The target is a DUF3823 domain-containing protein from Sphingobacterium.

Target sequence: MKFQVANNQIAATFTVKKTTESAKLDQVKLFLSKSILTDHVLSDQDINVDLPQVLFGTETRITRQLSDKFKGQAYIFVRIGVKSSSAGEYIYTPVQKIMLN

Starting minibinder: MSEEMKELFEDLVDALRELKEKNKGDSDEDIKEFFYEWFYRDFKDKFKSEEELYSFMKMVYDRVFN

Computed backbone of the complex, before any changes:
Amino acid sequence: MKFQVANNQIAATFTVKKTTESAKLDQVKLFLSKSILTDHVLSDQDINVDLPQVLFGTETRITRQLSDKFKGQAYIFVRIGVKSSSAGEYIYTPVQKIMLN
Amino acid sequence: MSEEMKELFEDLVDALRELKEKNKGDSDEDIKEFFYEWFYRDFKDKFKSEEELYSFMKMVYDRVFN
Repeated sequence: MKFQVANNQIAATFTVKKTTESAKLDQVKLFLSKSILTDHVLSDQDINVDLPQVLFGTETRITRQLSDKFKGQAYIFVRIGVKSSSAGEYIYTPVQKIMLN
Repeated sequence: MSEEMKELFEDLVDALRELKEKNKGDSDEDIKEFFYEWFYRDFKDKFKSEEELYSFMKMVYDRVFN
């Protein structure tokens, strides 16, 4: 899983595994924050990933605009949350620190 | 302590200071409890034992609340 920031945009590359047909994907979001305390509640920006754009079992690549909240930051923290309709809770990637300069 | 853990320590200190600042109406104990629950959920597997995790977090709390 990789994140890159350039030109006030974040590019994310990630793979979502689909284990069974009973595990239906409900949401995929990027959560961005000035703080390592980042989840679906504690974030400065959340970015929805449209489910048709998600490629199961292979790399998904998206590019989105960063919020003005991150202007002047030397770094940000980013993680991906995946929510299935069966679980009702987000499962998160490890939080990653991304240097902006 | 490894450089990775030193960096994590400082990022946790920064986050806890911000949490304290944003929640001035909450007691220190409530802030600590919330922060510990969050950290445990995501980082418990980074430590050999809960005792080691607690000791690490005690250092973070000492930096922010002392």

Every structure here is computed, as is every verdict on whether a change helps binding; nothing was measured.

Problem: The first round combines L12F in binder helix 1 with W38F and D42V in helix 2. L12 grazes target I36, W38 rests against target I36 and L37, and D42 forms a salt bridge with target R79. What happens?

Solution: The modelled interface deteriorates sharply, leaving no reliable placement. Valine cannot pair with arginine, which is one plausible cause among three simultaneous changes.

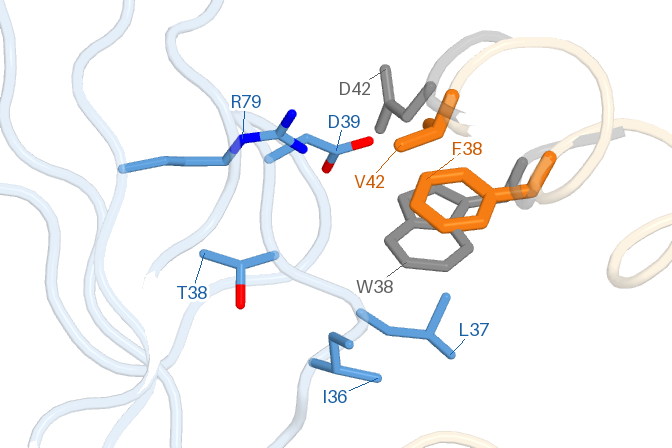
W38F and D42V overlaid on the earlier pose near target I36, L37 and R79, with old side chains gray, new ones orange and target residues blue. Here and below, any dashes link polar atoms that lie close in one sampled model; the discussion ignores those that don't recur across predictions.

Problem: Still from the starting design, try E7V, D11W and W38L. E7 and D11, in helix 1, both pair with target K97, and D11 also contacts target I36 and F77. W38 lies against target I36 and L37. How does this fare?

Solution: It is a far poorer predicted binder, with no dependable pose. Removing both acidic partners of K97 is a likely cause.

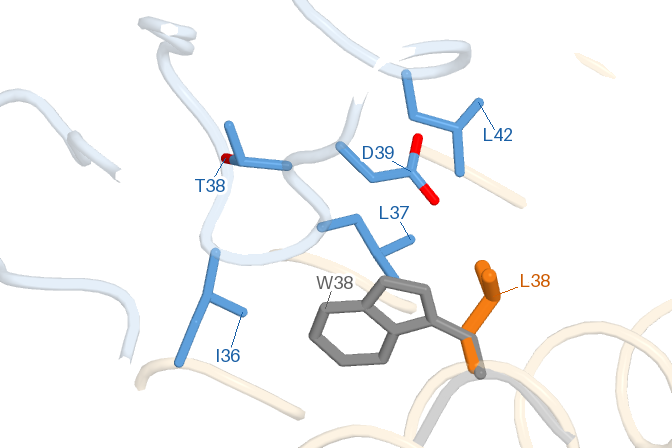
W38L overlaid on the earlier pose near target I36, L37 and L42.

Problem: Now W38L comes with L19F and F34L. W38 covers target I36 and L37, L19 brushes target L37, and F34 contacts target L42. What is the effect?

Solution: The modelled interface improves, and this variant becomes the parent sequence, the base for further changes. L38 meets target L42, while F19 and L34 make no lasting target contact. Binder R41, D42 and F43 gain contacts with target D39, L37 and I36 respectively, though A15 loses L37. Smaller side chains may let helix 2 settle closer to this target loop.

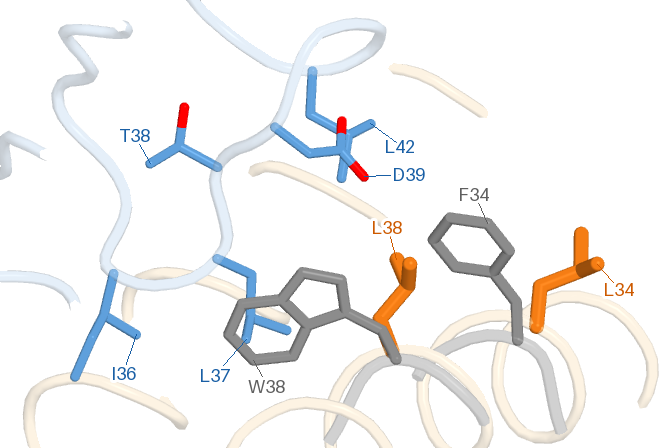
W38L and F34L near target I36, L37 and L42.

Problem: Consider D11R, E18R and F35Y. D11 contacts target I36 and F77 and pairs with K97, E18 sits near the like-charged target D44, and F35 leans on target L37. Better or worse?

Solution: The set is predicted to be very harmful, and the binder cannot be placed with confidence. R11 would face K97 with another positive charge, although the other changes may contribute.

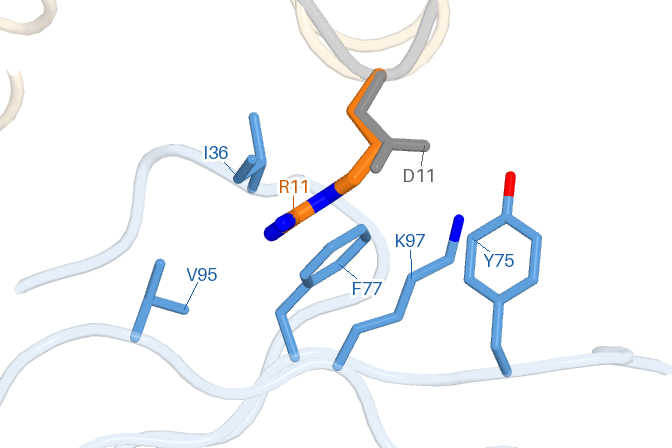
D11R overlaid on the earlier pose near target I36, F77 and K97.

Problem: D42 touches target L37 and pairs with target R79. What does D42S do alone?

Solution: The modelled interface deteriorates drastically, and no trustworthy pose remains. Serine is small and polar like aspartate but uncharged, so the salt bridge is probably what matters.

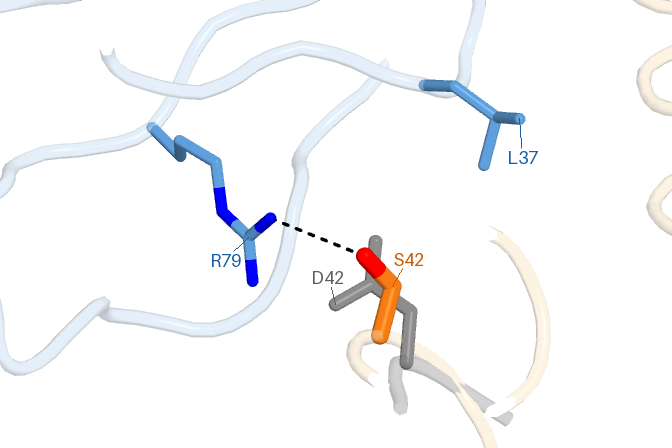
D42S near target L37 and R79.

Problem: L12 skims target I36 and L37. R41, in helix 2, lies against target D39 and pairs with it, but is also near the positive target R79. How do L12F and R41M fare?

Solution: They give a much poorer predicted binder with no convincing placement. Methionine would remove the repulsion from R79 but also the salt bridge, and phenylalanine may crowd the loop.

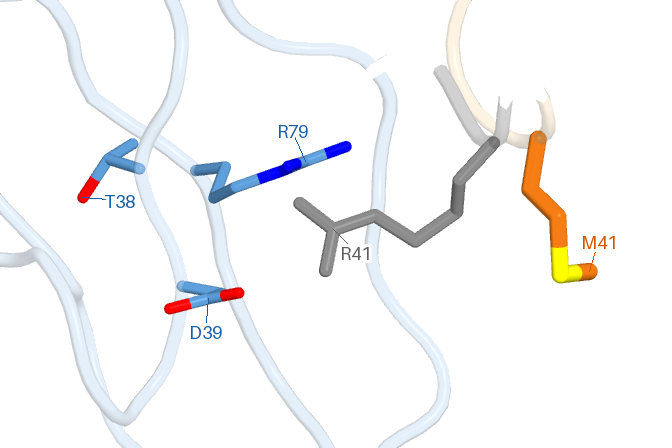
R41M overlaid on the earlier pose near target D39 and R79.

Problem: L12 lightly touches target I36 and L37, and E18 is close to target D44. What follows from shortening both, with L12V and E18D?

Solution: The pair is predicted to be harmless but offers no gain, so the parent sequence stays. V12 grazes target I36, D18 grazes target S35, and binder L38 loses target L42. Both changes preserve the side chain's character, which may explain the tolerance.

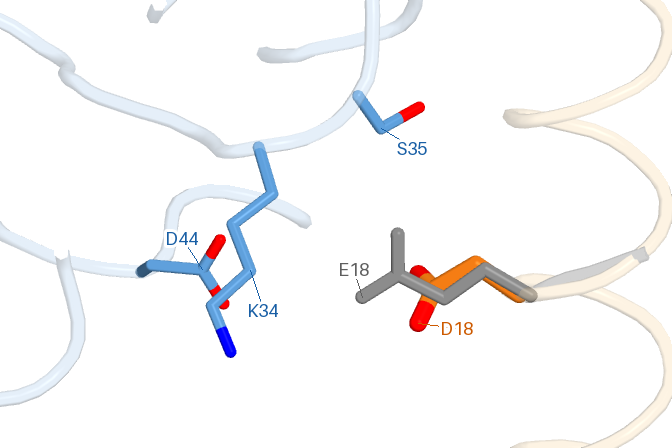
E18D near target K34, S35 and D44.

Problem: L38 rests on target L42. What does L38R do?

Solution: The modelled interface improves, and R38 enters the parent sequence. It lies along target L37 and L42 and forms a salt bridge with target D39, while binder F19 also reaches L42. Arginine seems to suit this loop because its long stem can cover leucines while its tip meets an acid.

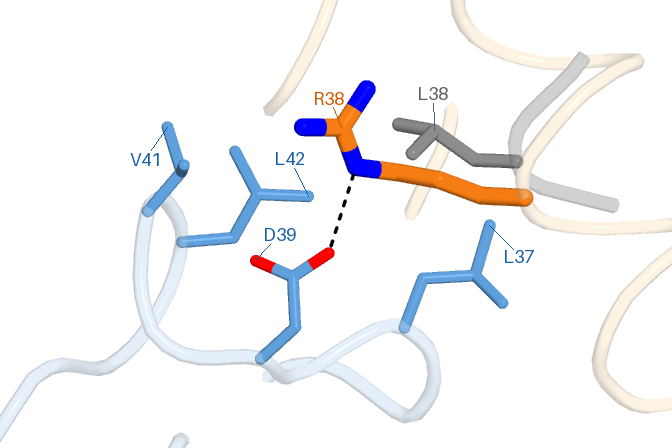
L38R near target L37, D39 and L42.

Problem: L8, in helix 1, only brushes target I36. Does L8K matter?

Solution: It is predicted to be harmful. K8 has no lasting target contact. So light a contact hardly explains the drop; leucine may also support the binder's own fold.

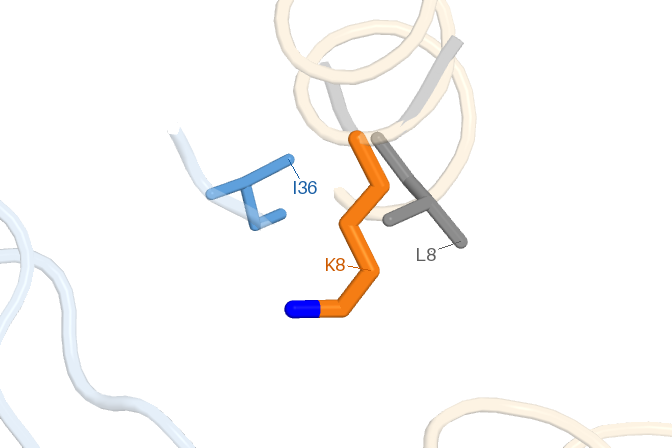
L8K near target I36.

Problem: L12 now sits against target I36. What about L12Y?

Solution: This is a far poorer predicted binder. Y12 still contacts I36, so the contacts do not explain it. Both L12F variants also did badly, suggesting too little room for an aromatic ring.

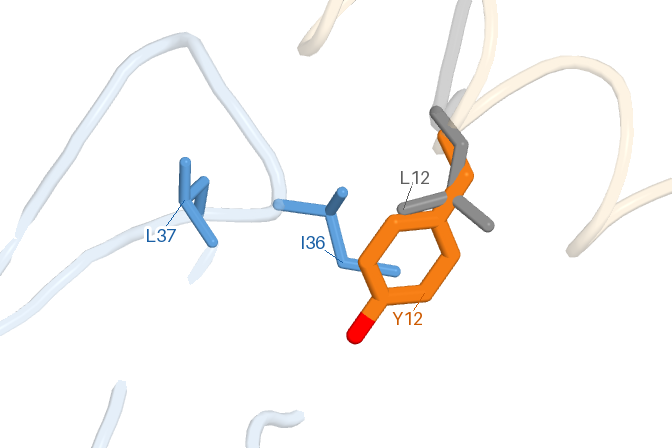
L12Y near target I36 and L37.

Problem: L12 contacts target I36, and F35 contacts target L37. How do L12Q and F35A fare together?

Solution: The modelled interface deteriorates. Q12 merely skims I36 and L37, and A35 loses touch with the target. Binder A15 regains L37 and binder K22 pairs with target D44, but these apparently cannot offset the thinner hydrophobic cover.

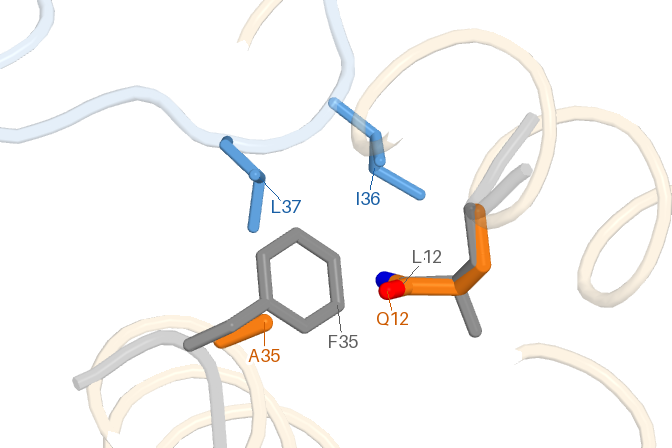
L12Q and F35A near target I36 and L37.

Problem: Take E18K, Y36A and K46N. E18 grazes target S35, while Y36 and K46, in helix 2, have no regular target contact. What results?

Solution: The variant is a better predicted binder and becomes the parent sequence. K18 hydrogen-bonds to the backbone of target K34, while A36 and N46 remain out of contact. A positive charge may also sit better near target D44, but the gain cannot be assigned to one change.

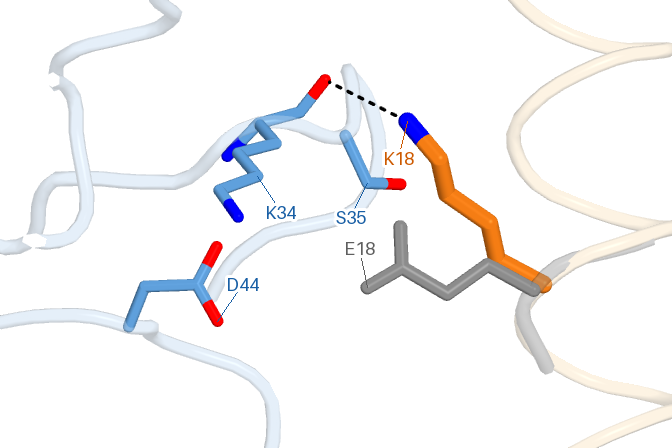
E18K near target K34, S35 and D44.

Problem: L8 brushes target I36, and R38 contacts target L42 and pairs with D39. What do L8V and R38Y do?

Solution: They are predicted to be harmful. V8 still brushes I36, and Y38 covers target L37 and L42, but the salt bridge is gone and binder F43 loses a contact with target V95. Hydrophobic contact alone probably meets only part of the need at position 38.

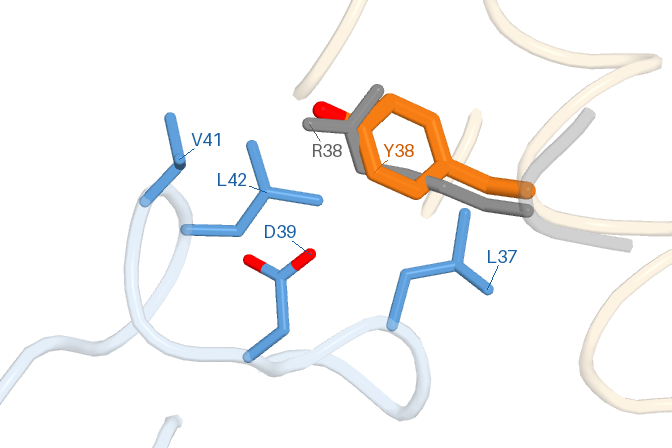
R38Y near target L37, D39 and L42.

Problem: This round makes L8I, D11N and K18G. L8 grazes target I36, D11 contacts target I36 and F77 and pairs with K97, and K18 bonds to the backbone of target K34. What is the outcome?

Solution: The modelled interface deteriorates. N11 keeps I36 and F77 without the salt bridge, and I8 and G18 lose target contact. Binder L12 gains target L37, while F43 loses V95. The missing polar links may be responsible, and glycine could also weaken the helix.

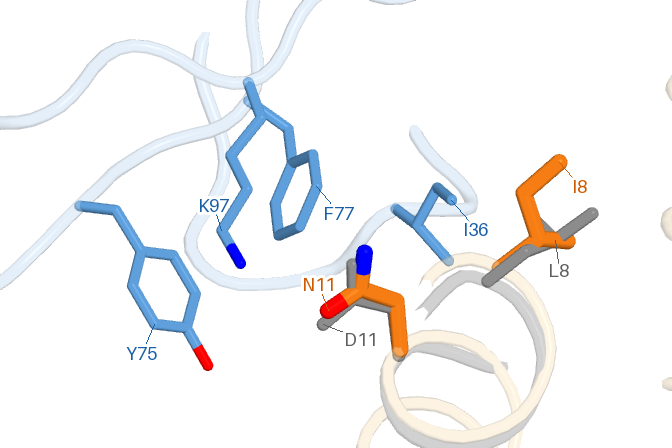
D11N and L8I near target I36, F77 and K97.

Problem: R38 and R41 both pair with target D39. R38 also touches target L42, while R41 touches target Y92 and lies near R79. How do R38E and R41E fare?

Solution: The result is a far poorer predicted binder, without a credible pose. Two acids would probably repel D39, outweighing any attraction to R79.

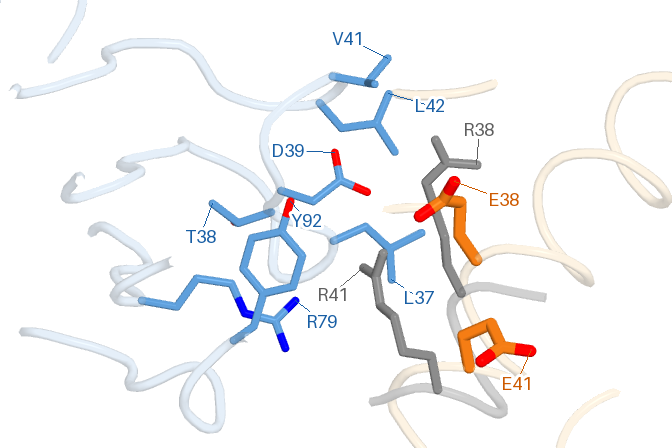
R38E and R41E overlaid on the earlier pose near target D39, L42, R79 and Y92.

Problem: Try L8I, D11I and A15S, all in helix 1. L8 skims target I36, D11 meets target I36, F77 and K97, and A15 touches target L37. Better or worse?

Solution: The modelled interface deteriorates badly. I11 keeps I36 and F77 but cannot pair with K97. I8 loses contact, as do binder L12 with I36 and F43 with target V95. S15 hydrogen-bonds to target S35 and the I36 backbone, and binder K18, K22 and R38 add contacts, yet these seemingly cannot replace what is lost.

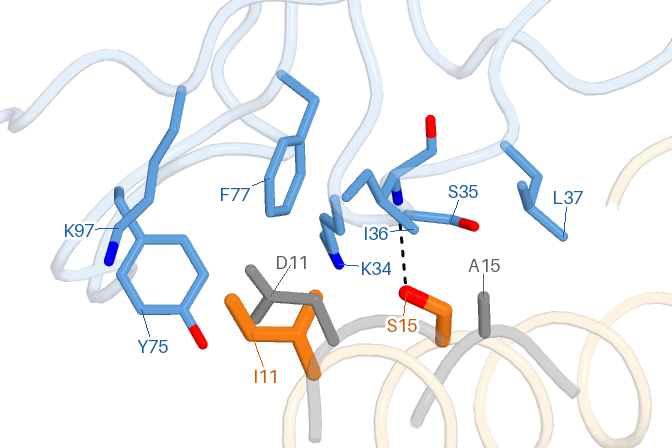
D11I and A15S near target S35, I36, F77 and K97.

Problem: E7 pairs with target K97, K18 bonds to the backbone of target K34, and R41 pairs with target D39 and touches Y92. What do E7K, K18R and R41N do?

Solution: Together they are predicted to be very harmful. The binder adopts a different pose, with R18 against target L42 and neither K7 nor N41 in lasting contact. Losing a salt bridge from each helix probably unseats it.

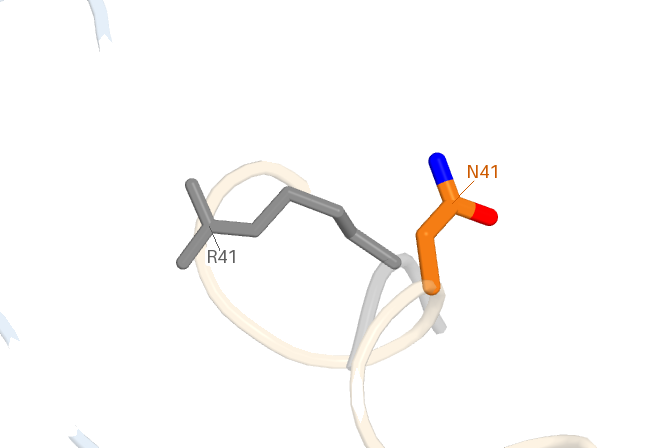
R41N with the old binder overlaid on the new pose, and no target residue near enough to draw.

Problem: A15 sits against target L37. What does A15V do?

Solution: It yields a poorer predicted binder, although V15 touches target S35, I36 and L37. Neighbours shift: binder L12 trades I36 for L37, K18 trades the target K34 backbone for S35, D42 gains L37 and F43 loses target V95. The extra bulk may displace a snug fit.

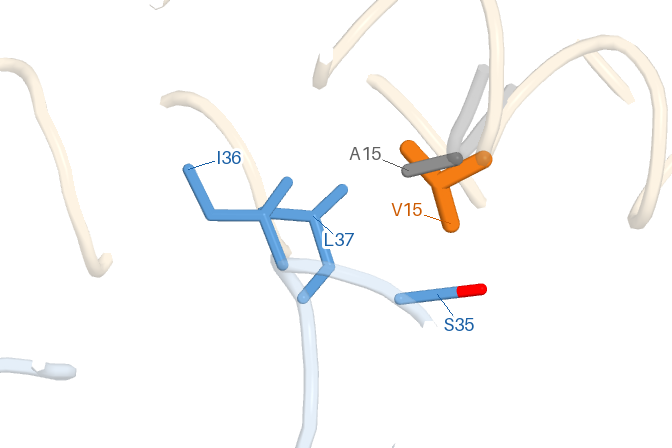
A15V near target S35, I36 and L37.

Problem: K18 bonds to the backbone of target K34, and F19 contacts target L42. How do K18R and F19I fare?

Solution: The modelled interface improves, and both changes are kept. R18 gives up the hydrogen bond and lies along target K34 and S35, despite sharing the charge of K34. I19 retains L42, and binder L12 gains target L37 while F43 loses V95. A closer fit is plausible, though neither change is isolated. The earlier variants containing R18 probably suffered from their other changes.

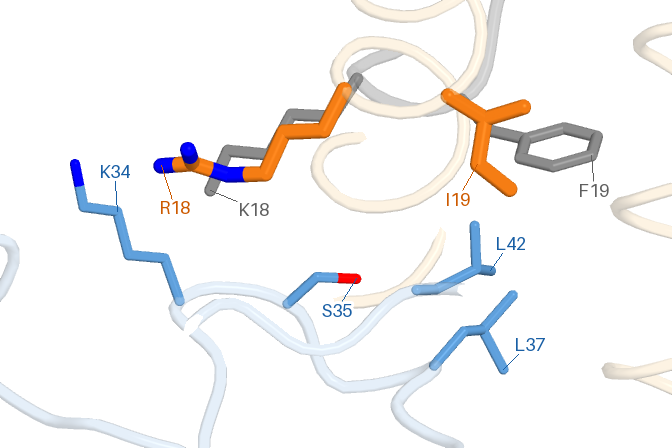
K18R and F19I near target K34, S35, L37 and L42.

That variant is the best overall, a far better predicted binder than the start, with a confidently modelled interface. It carries E18R, L19I, F34L, Y36A, W38R and K46N.

Final sequence: MSEEMKELFEDLVDALRRIKEKNKGDSDEDIKELFAERFYRDFKDNFKSEEELYSFMKMVYDRVFN

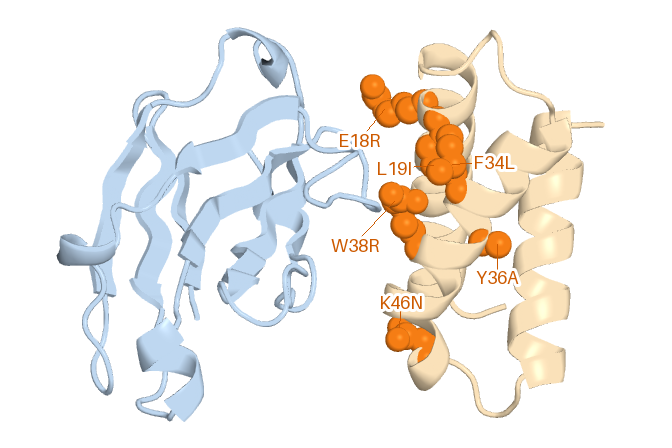
The final complex, with the target pale blue, the binder pale orange and side chains that differ from the start as orange spheres.

The predictions favor a binder that covers the target's hydrophobic loop residues and matches the charges around them. Binder L12, A15, F35 and F43 cover target I36 and L37, while I19 and R38 cover L42. The favored charges are acids at binder positions 7 and 11 for target K97, an acid at 42 for R79, and arginines at 38 and 41 for D39. Binder K22 also pairs with target D44, and the best designs have a long basic residue at 18. Single changes support D42 and R38 most directly.

The predictions also favor keeping leucine at 8, a modest aliphatic side chain at 12 and alanine at 15. They argue against aromatic rings at 12, added bulk at 15, and neutralizing or reversing the charges that pair with target K97, R79 and D39, even in exchange for new contacts.